# A minibinder against a hookworm SCP domain

The target is an SCP domain-containing protein from the hookworm Ancylostoma ceylanicum.

Target sequence: MHKPWNCSASPRRLLATGWAKNKQTVYAPIAAKMKFVTYDEQGLGKEANNKSSNCRADIEGPSNGKAMNVEEIGDYNMPLQDALELAITNWWRQIETEGIPADLMYTAEMESAGKITKFVNMANENIDSVGCAVTRCLPIGKIRVVCEYNTTPSTDEVVYTKATKKPCSSCAQIQKTCGTHYSEGLCV

The site includes a strand running from C132 to R136, helical surfaces around R13 and from L80 to T89, and loops bearing W19, Y27, Y39 and Y182. The binder has 93 residues and meets this surface with four strands and their loops.

Starting binder: MKKKKYQADIEIITYTLDSENTLRVKGEPFYLVSVEVDEDADDDELAKALLAVAEELVEDEDDEDVRVLVFVFVYDPDDDDRNPKFFSFPLKN

The predicted pose of the binder on its target:
């Protein structure tokens, strides 16, 4: 039996529909045009694997135009799937520990401080694909978790566009429609 | 007899272990489901109901090398307090 905990994994749908708690407000604003994200095994996933597995070097930064989250875990013997879960939840938790402002602005100061950057990479409304990999790196005694996203957030722009009444109210602006079922609240 | 309906986002993370040292994620399909449980069900009973749904969603995977990690966010869509619960399940390989 899995114990409930009060952190959320990276659920863009829950963010877009108003279910994510935010340290700076009670709940993060609903999203007007947040894209549905699909998994990219052969592109971003392969890149994440290449970067996580280069154990004798510092992890290279993201490829041009892409964003990257990295977690190094000192519990070397942790099962790799647990390391993946831990990393994703730590990155998303930044909205609960640091939070974002009500106007959703991602400033240069926020980027430099690095206390919300991993959440912003995951919640950027413009991403539509993700890829992840995990490597147990013997030479450094650590587990490396890498996720890449196909678009980097823009400094001094909003993380996502807030809606006033309902999610996915502005999908037409990006030539998309509001999803149904598992993509409800997101632009598809 | 008295039932409470929850909504749940189920994320199925599929992955392979290429070695003891490397995990590669293959996919992350999402599902949005509803479940009904007794009104007085505790978290363990709710998690068991959601595990059963997740197991049914995964049964169609026919590649023996693929493993599954499931994330579930469950919530009452009518609850003004918006207090979703998170469960994770390693499914049997």
């Amino acid at each position: 039996m899995h114990k409930p905990w009060n952190c959320s994994a990276s659920p863009r749908r829950l963010l877009a529909t108003g279910w994510a708690k935010n340290k700076q407000t009670v709940y993060a604003p609903i999203a007007a045009k947040m894209k549905f994200v699909t998994y990219d095994e052969q592109g971003l996933g392969k890149e994440a694997n290449n970067k996580s597995s280069n154990c004798r070097a510092d992890i290279e930064g993201p490829s041009n135009g892409k964003a990257m989250n990295v977690e190094e875990i000192g519990d070397y013997n942790m099962p790799l799937q647990d390391a993946l879960e831990l990393a994703i939840t730590n990155w998303w938790r930044q909205i609960e520990t640091e939070g974002i402002p009500a106007d959703l602005m991602y400033t240069a100061e926020m980027e430099s401080a690095g206390k919300i950057t991993k959440f912003v990479n995951m919640a950027n409304e413009n991403i539509d694909s993700v890829g992840c990999a995990v490597t147990r790196c013997l030479p450094i005694g650590k587990i490396r978790v890498v996720c890449e996203y196909n678009t980097t957030p823009s400094t001094d722009e909003v993380v996502y566009t807030k809606a006033t009444k309902k999610p996915c109210s502005s999908c037409a602006q990006i030539q998309k429609t509001c999803g149904t079922h598992y993509s409800e609240g997101l632009c598809v | 007899m008295k039932k409470k309906k929850y909504q749940a986002d189920i994320e199925i993370i599929t992955y392979t272990l290429d070695s003891e040292n490397t995990l590669r994620v293959k996919g992350e399909p999402f599902y949005l489901v509803s479940v009904e449980v007794d009104e007085d069900a505790d978290d363990d009973e709710l998690a068991k109901a959601l595990l059963a749904v997740a197991e049914e969603l995964v049964e169609d995977e026919d590649d023996e090398d693929v493993r599954v990690l499931v994330f579930v966010f469950v919530y009452d869509p009518d609850d003004d307090d918006r207090n979703p619960k998170f469960f994770s399940f390693p499914l049997k390989n």

All structures and binding effects described here are computed, not measured. Each variant is compared with its parent, the best design up to that point. Mutations are always in the binder, and target residues are identified as such.

## E28M

Predicted affinity increases greatly with E28M. Both side chains lie against target Y39 from the second strand, but methionine offers the aromatic ring a flexible, nonpolar partner and probably avoids the cost of partly burying a charge. Binder F86 also gains contact with target T89. This variant becomes the parent.

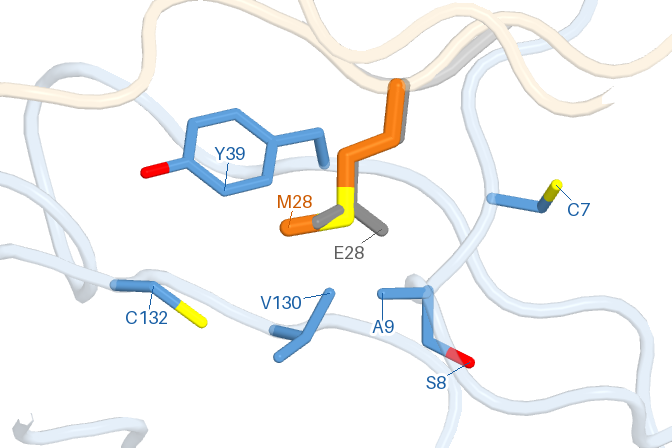
E28M near target Y39, V130 and C132, with the old side chain gray, the new one orange and target residues blue. These views use one predicted model apiece and draw its polar contacts as dashes; the text goes by what most predictions agree on, which may be fewer bonds.

## L17P, P29R and Y75F

Together, L17P, P29R and Y75F give a poorer predicted binder. Proline 17 loses the leucine's contact with target L80 and removes a backbone NH from the first strand. Neither residue at 29 touches the target consistently, and F75 still meets target L14 and W19. L17P is a plausible cause, but its effect is not isolated. The parent is retained.

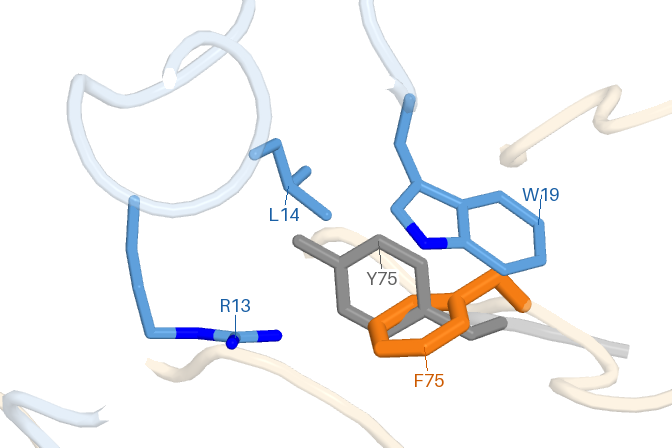
Y75F beside target R13, L14 and W19.

## D9V

D9V is predicted to be very harmful and is discarded. The first-strand aspartate forms a salt bridge with target R13, whereas valine only grazes target S10 and L14. The binder shifts, and its V25 loses a backbone hydrogen bond to target C132. The charge pair therefore seems to help position the whole sheet.

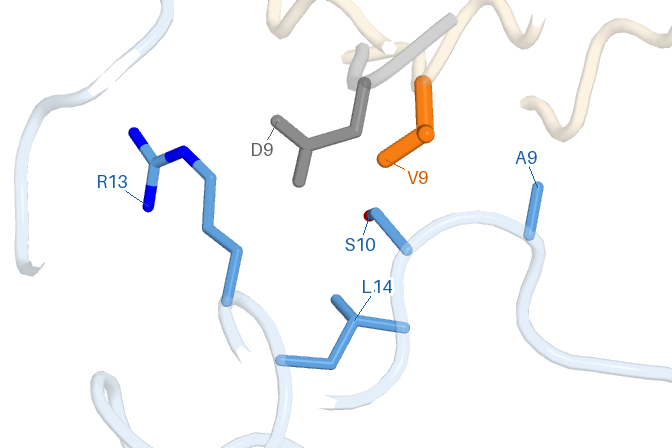
D9V with target A9, S10, R13 and L14.

## K26V

The K26V variant is expected to bind about as well as the parent, which stays. Valine still touches target E41 but cannot reproduce the lysine's salt bridge. Binder R24, on the same face of the second strand, pairs with that glutamate instead, which may offset the loss.

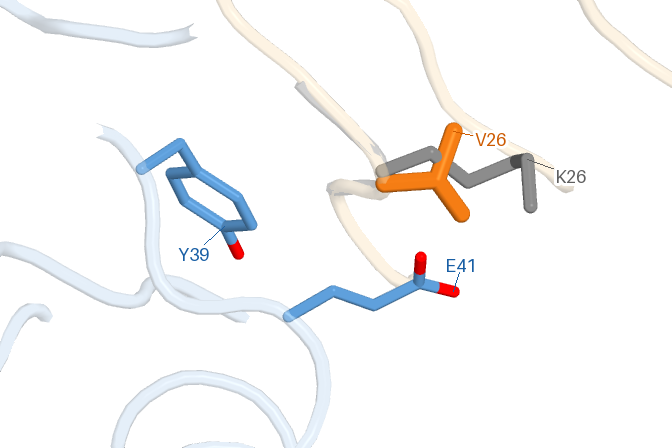
K26V beside target Y39 and E41.

## D80N

D80N is predicted to be harmless, though it brings no gain and is not kept. Acid and amide alike only brush target Y27, so the charge of this loop residue appears to matter little. The bridge from binder R24 to target E41 forms here too.

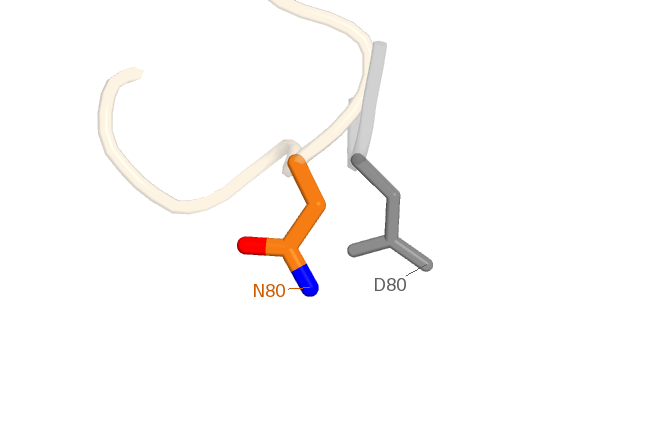
D80N, with no target residue near enough to be drawn.

## F86M

With F86M, predicted affinity decreases. The phenylalanine on the fourth strand rests against target T89, while methionine gives up that contact and makes only glancing ones with target N6 and S8. A flexible chain seems a poor substitute for the broad, rigid ring, and F86 remains.

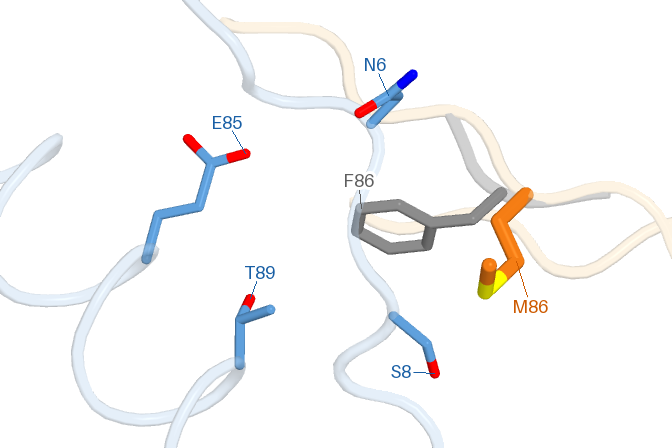
F86M among target N6, S8, E85 and T89.

## P29V

P29V yields a much poorer predicted binder and is dropped. Neither residue holds a lasting contact with the target, so local contacts do not explain the result. Elsewhere, binder F86 leaves target T89 and binder S88 loses its hydrogen bond to target E85, suggesting an indirect effect on how the sheet sits.

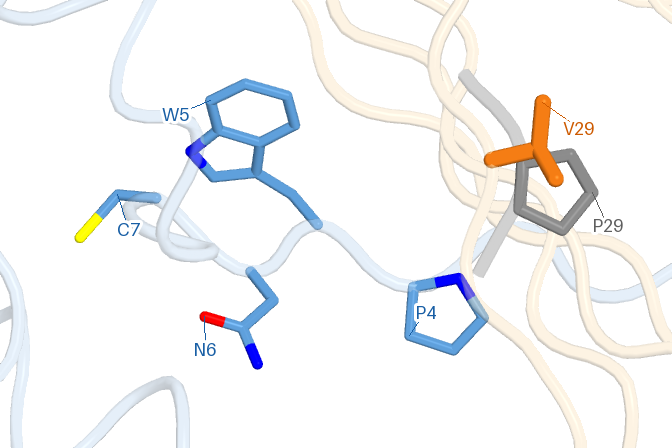
P29V near target P4, W5, N6 and C7.

## L23K

The L23K variant is expected to be a far weaker binder. The second-strand leucine nestles against target L80, Q81 and V134 while its backbone pairs with that valine. With lysine, no reliable bound arrangement emerges, probably because a charge is poorly accommodated in this largely nonpolar patch. L23 is retained.

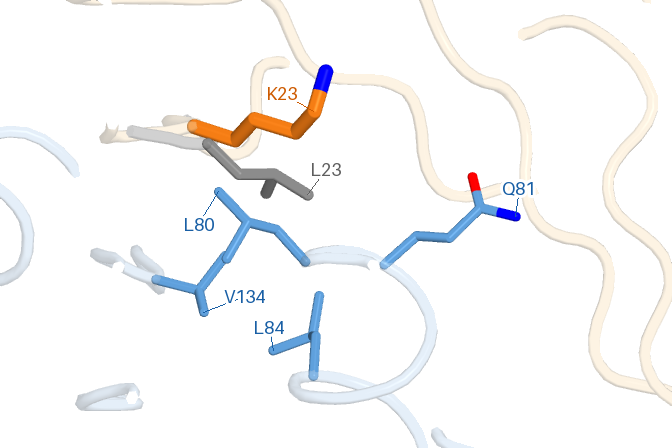
L23K with target L80, Q81, L84 and V134.

## D81L

Predicted affinity falls sharply with D81L, and the parent stands. The loop aspartate hydrogen-bonds to target Y27 through its backbone, whereas leucine lies against target W19. The binder moves, losing the contact of D9 with target R13 and the backbone bond of V25 with target C132. The new hydrophobic contact apparently comes at the expense of the wider fit.

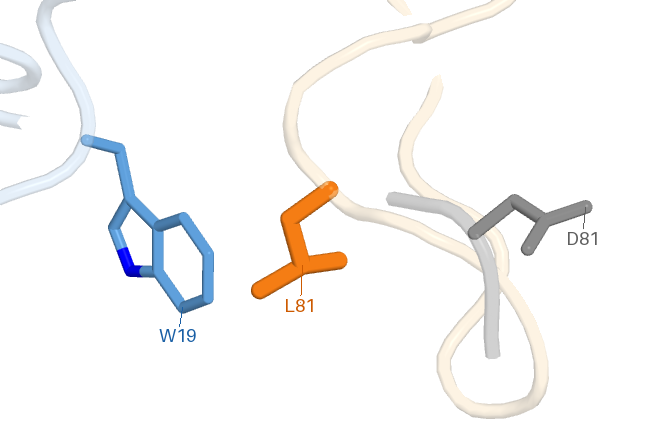
D81L near target W19, with the old binder superimposed on the new pose.

## Y75I

Y75I leaves predicted affinity essentially unchanged and is not adopted. Isoleucine covers target L14 and W19 from the third strand, as tyrosine does. Nonpolar bulk appears sufficient here, with no need for a ring or a hydroxyl.

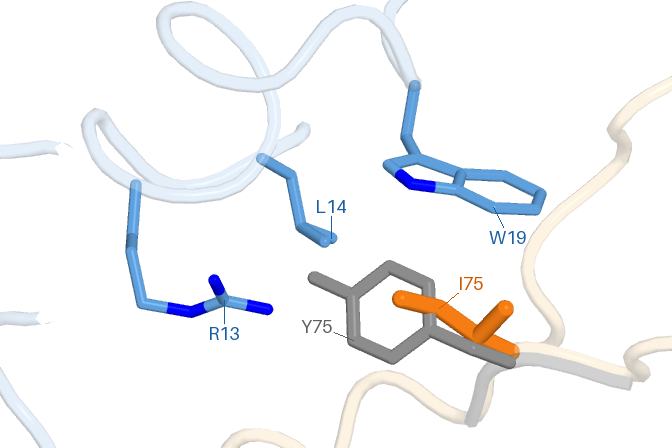
Y75I beside target R13, L14 and W19.

## D9T, Y75F and D76E

The combination of D9T, Y75F and D76E is predicted to be very harmful. Threonine forfeits the salt bridge to target R13, F75 keeps target L14 but loses W19, and E76 lacks the aspartate's faint contact with that tryptophan. The lost bridge echoes D9V and is the likeliest cause, although the three effects cannot be separated. None is carried forward.

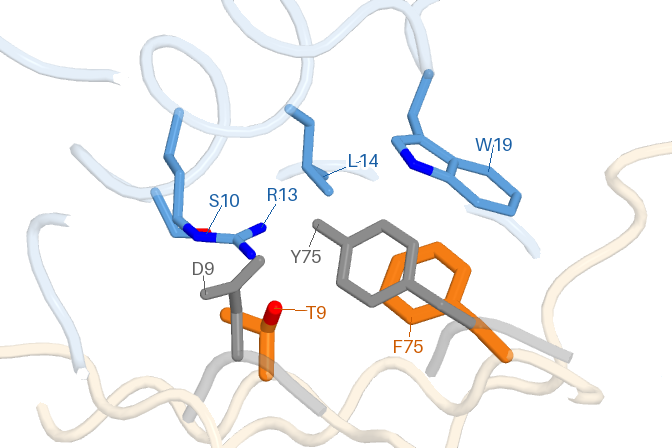
Y75F and D9T with target S10, R13, L14 and W19.

## E11V, F30W and L32I

A variant carrying E11V, F30W and L32I is expected to be a weaker binder. Position 11 has no stable target contact in either form. The larger W30 reaches target R13 and Y182, while I32 keeps those two partners but loses target H181. Crowding around the arginine is possible, but no single mutation can be blamed. The parent is unchanged.

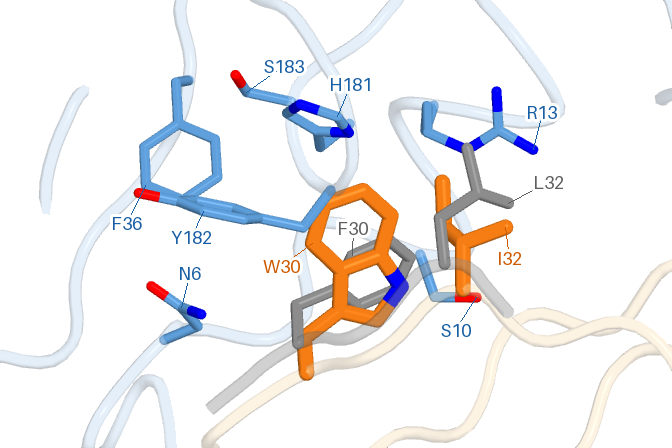
F30W and L32I near target R13, F36, H181 and Y182.

## N83Q

N83Q is predicted to be harmful and is set aside. Both amides hydrogen-bond to target K21, but only asparagine also fits closely against it. Binder F86 loses target T89 as well. The extra methylene may preserve the bond while loosening the fit of this loop.

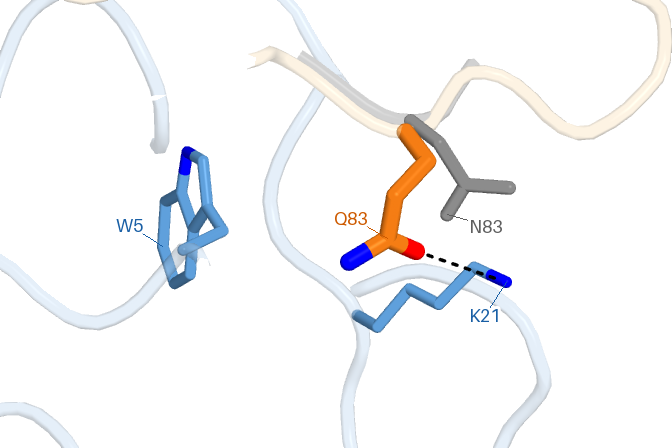
N83Q with target W5 and K21.

## F86L

F86L gives a poorer predicted binder, so phenylalanine stays. Leucine settles against target N6 and S8 in place of T89. Two aliphatic replacements have now lost the same contact, suggesting that the ring's shape and reach matter beyond simple hydrophobicity.

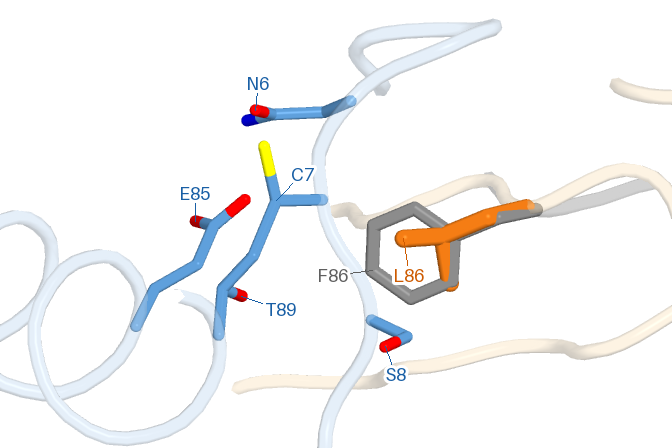
F86L among target N6, S8, E85 and T89.

## N21D

Predicted affinity increases with N21D. This loop residue already lies against target R136 and shares a backbone hydrogen bond with it. Aspartate, nearly identical in shape, preserves both and adds a salt bridge, the probable source of the gain. Binder R24 also pairs with target E41, but that bridge has appeared in unchanged and weaker variants too. This variant is the new parent.

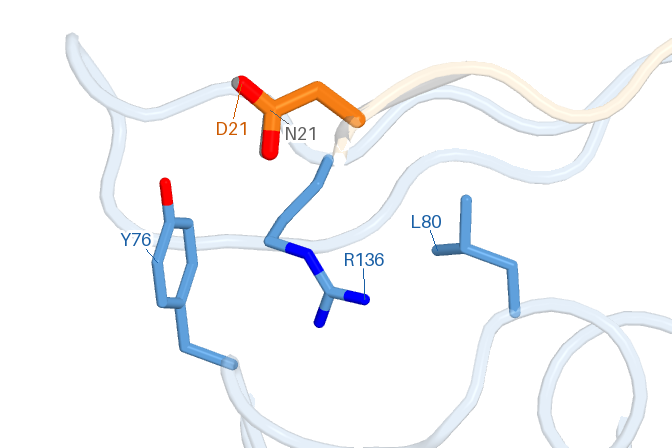
N21D near target Y76, L80 and R136.

## P29R, L32V and P90H

Adding P29R, L32V and P90H is predicted to be helpful, and all three are kept. R29 has no persistent target contact, and V32 retains the leucine's partners, target R13, H181 and Y182. On the fourth strand, P90 only skims target M1, whereas histidine lies against target Q81 and hydrogen-bonds to target D82 and E85. Binder L69 also gains target L84 and E85. Histidine's polar ring suits this acidic helix and offers the clearest explanation, though its contribution is not isolated.

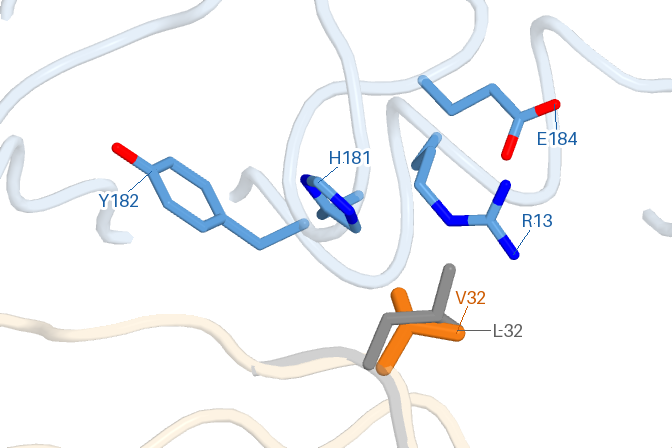
L32V with target R13, H181, Y182 and E184.

## The resulting design

The best design carries N21D, E28M, P29R, L32V and P90H. It is expected to be a much stronger binder than the starting sequence, and its interface is modelled with confidence.

Final binder: MKKKKYQADIEIITYTLDSEDTLRVKGMRFYVVSVEVDEDADDDELAKALLAVAEELVEDEDDEDVRVLVFVFVYDPDDDDRNPKFFSFHLKN

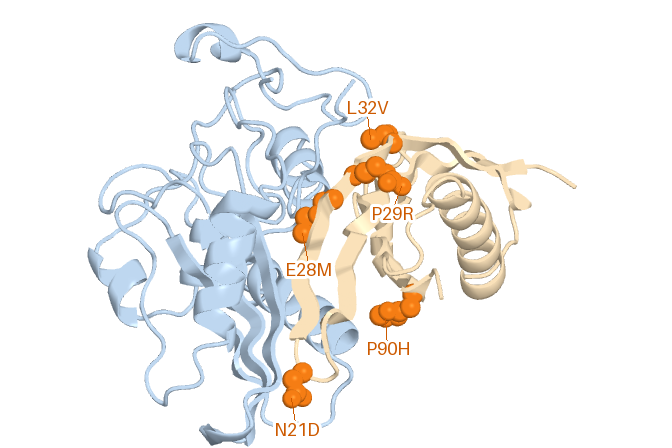
The final complex, with the target pale blue, the binder pale orange and the side chains that differ from the start as orange spheres.

## What this target wants

The predictions favor a binder strand that pairs with the target's own, through backbone bonds from L23 to target V134 and from V25 to target C132. Nonpolar side chains support this pairing: leucine at 23 against target L80 and V134, and methionine at 28 against target Y39. Position 86 does best with phenylalanine, reaching target T89, while position 75 accepts tyrosine or isoleucine against target L14 and W19.

Acids at binder positions 9 and 21 are favored opposite target R13 and R136, and the short amide of N83 suits target K21. Target E41 can be met by either R24 or K26. Histidine at 90, facing target D82 and E85, is promising, although it is seen only alongside other mutations.

The predictions argue against a charge at 23 or an acid at 28, removal of the acid at 9, aliphatic replacements at 86, leucine at 81 and a longer amide at 83. Valine at 29 is also disfavored, even though that position makes no lasting contact and carries arginine in the final design. A new contact is no guarantee of higher predicted affinity, especially when it displaces those that hold the sheet in place.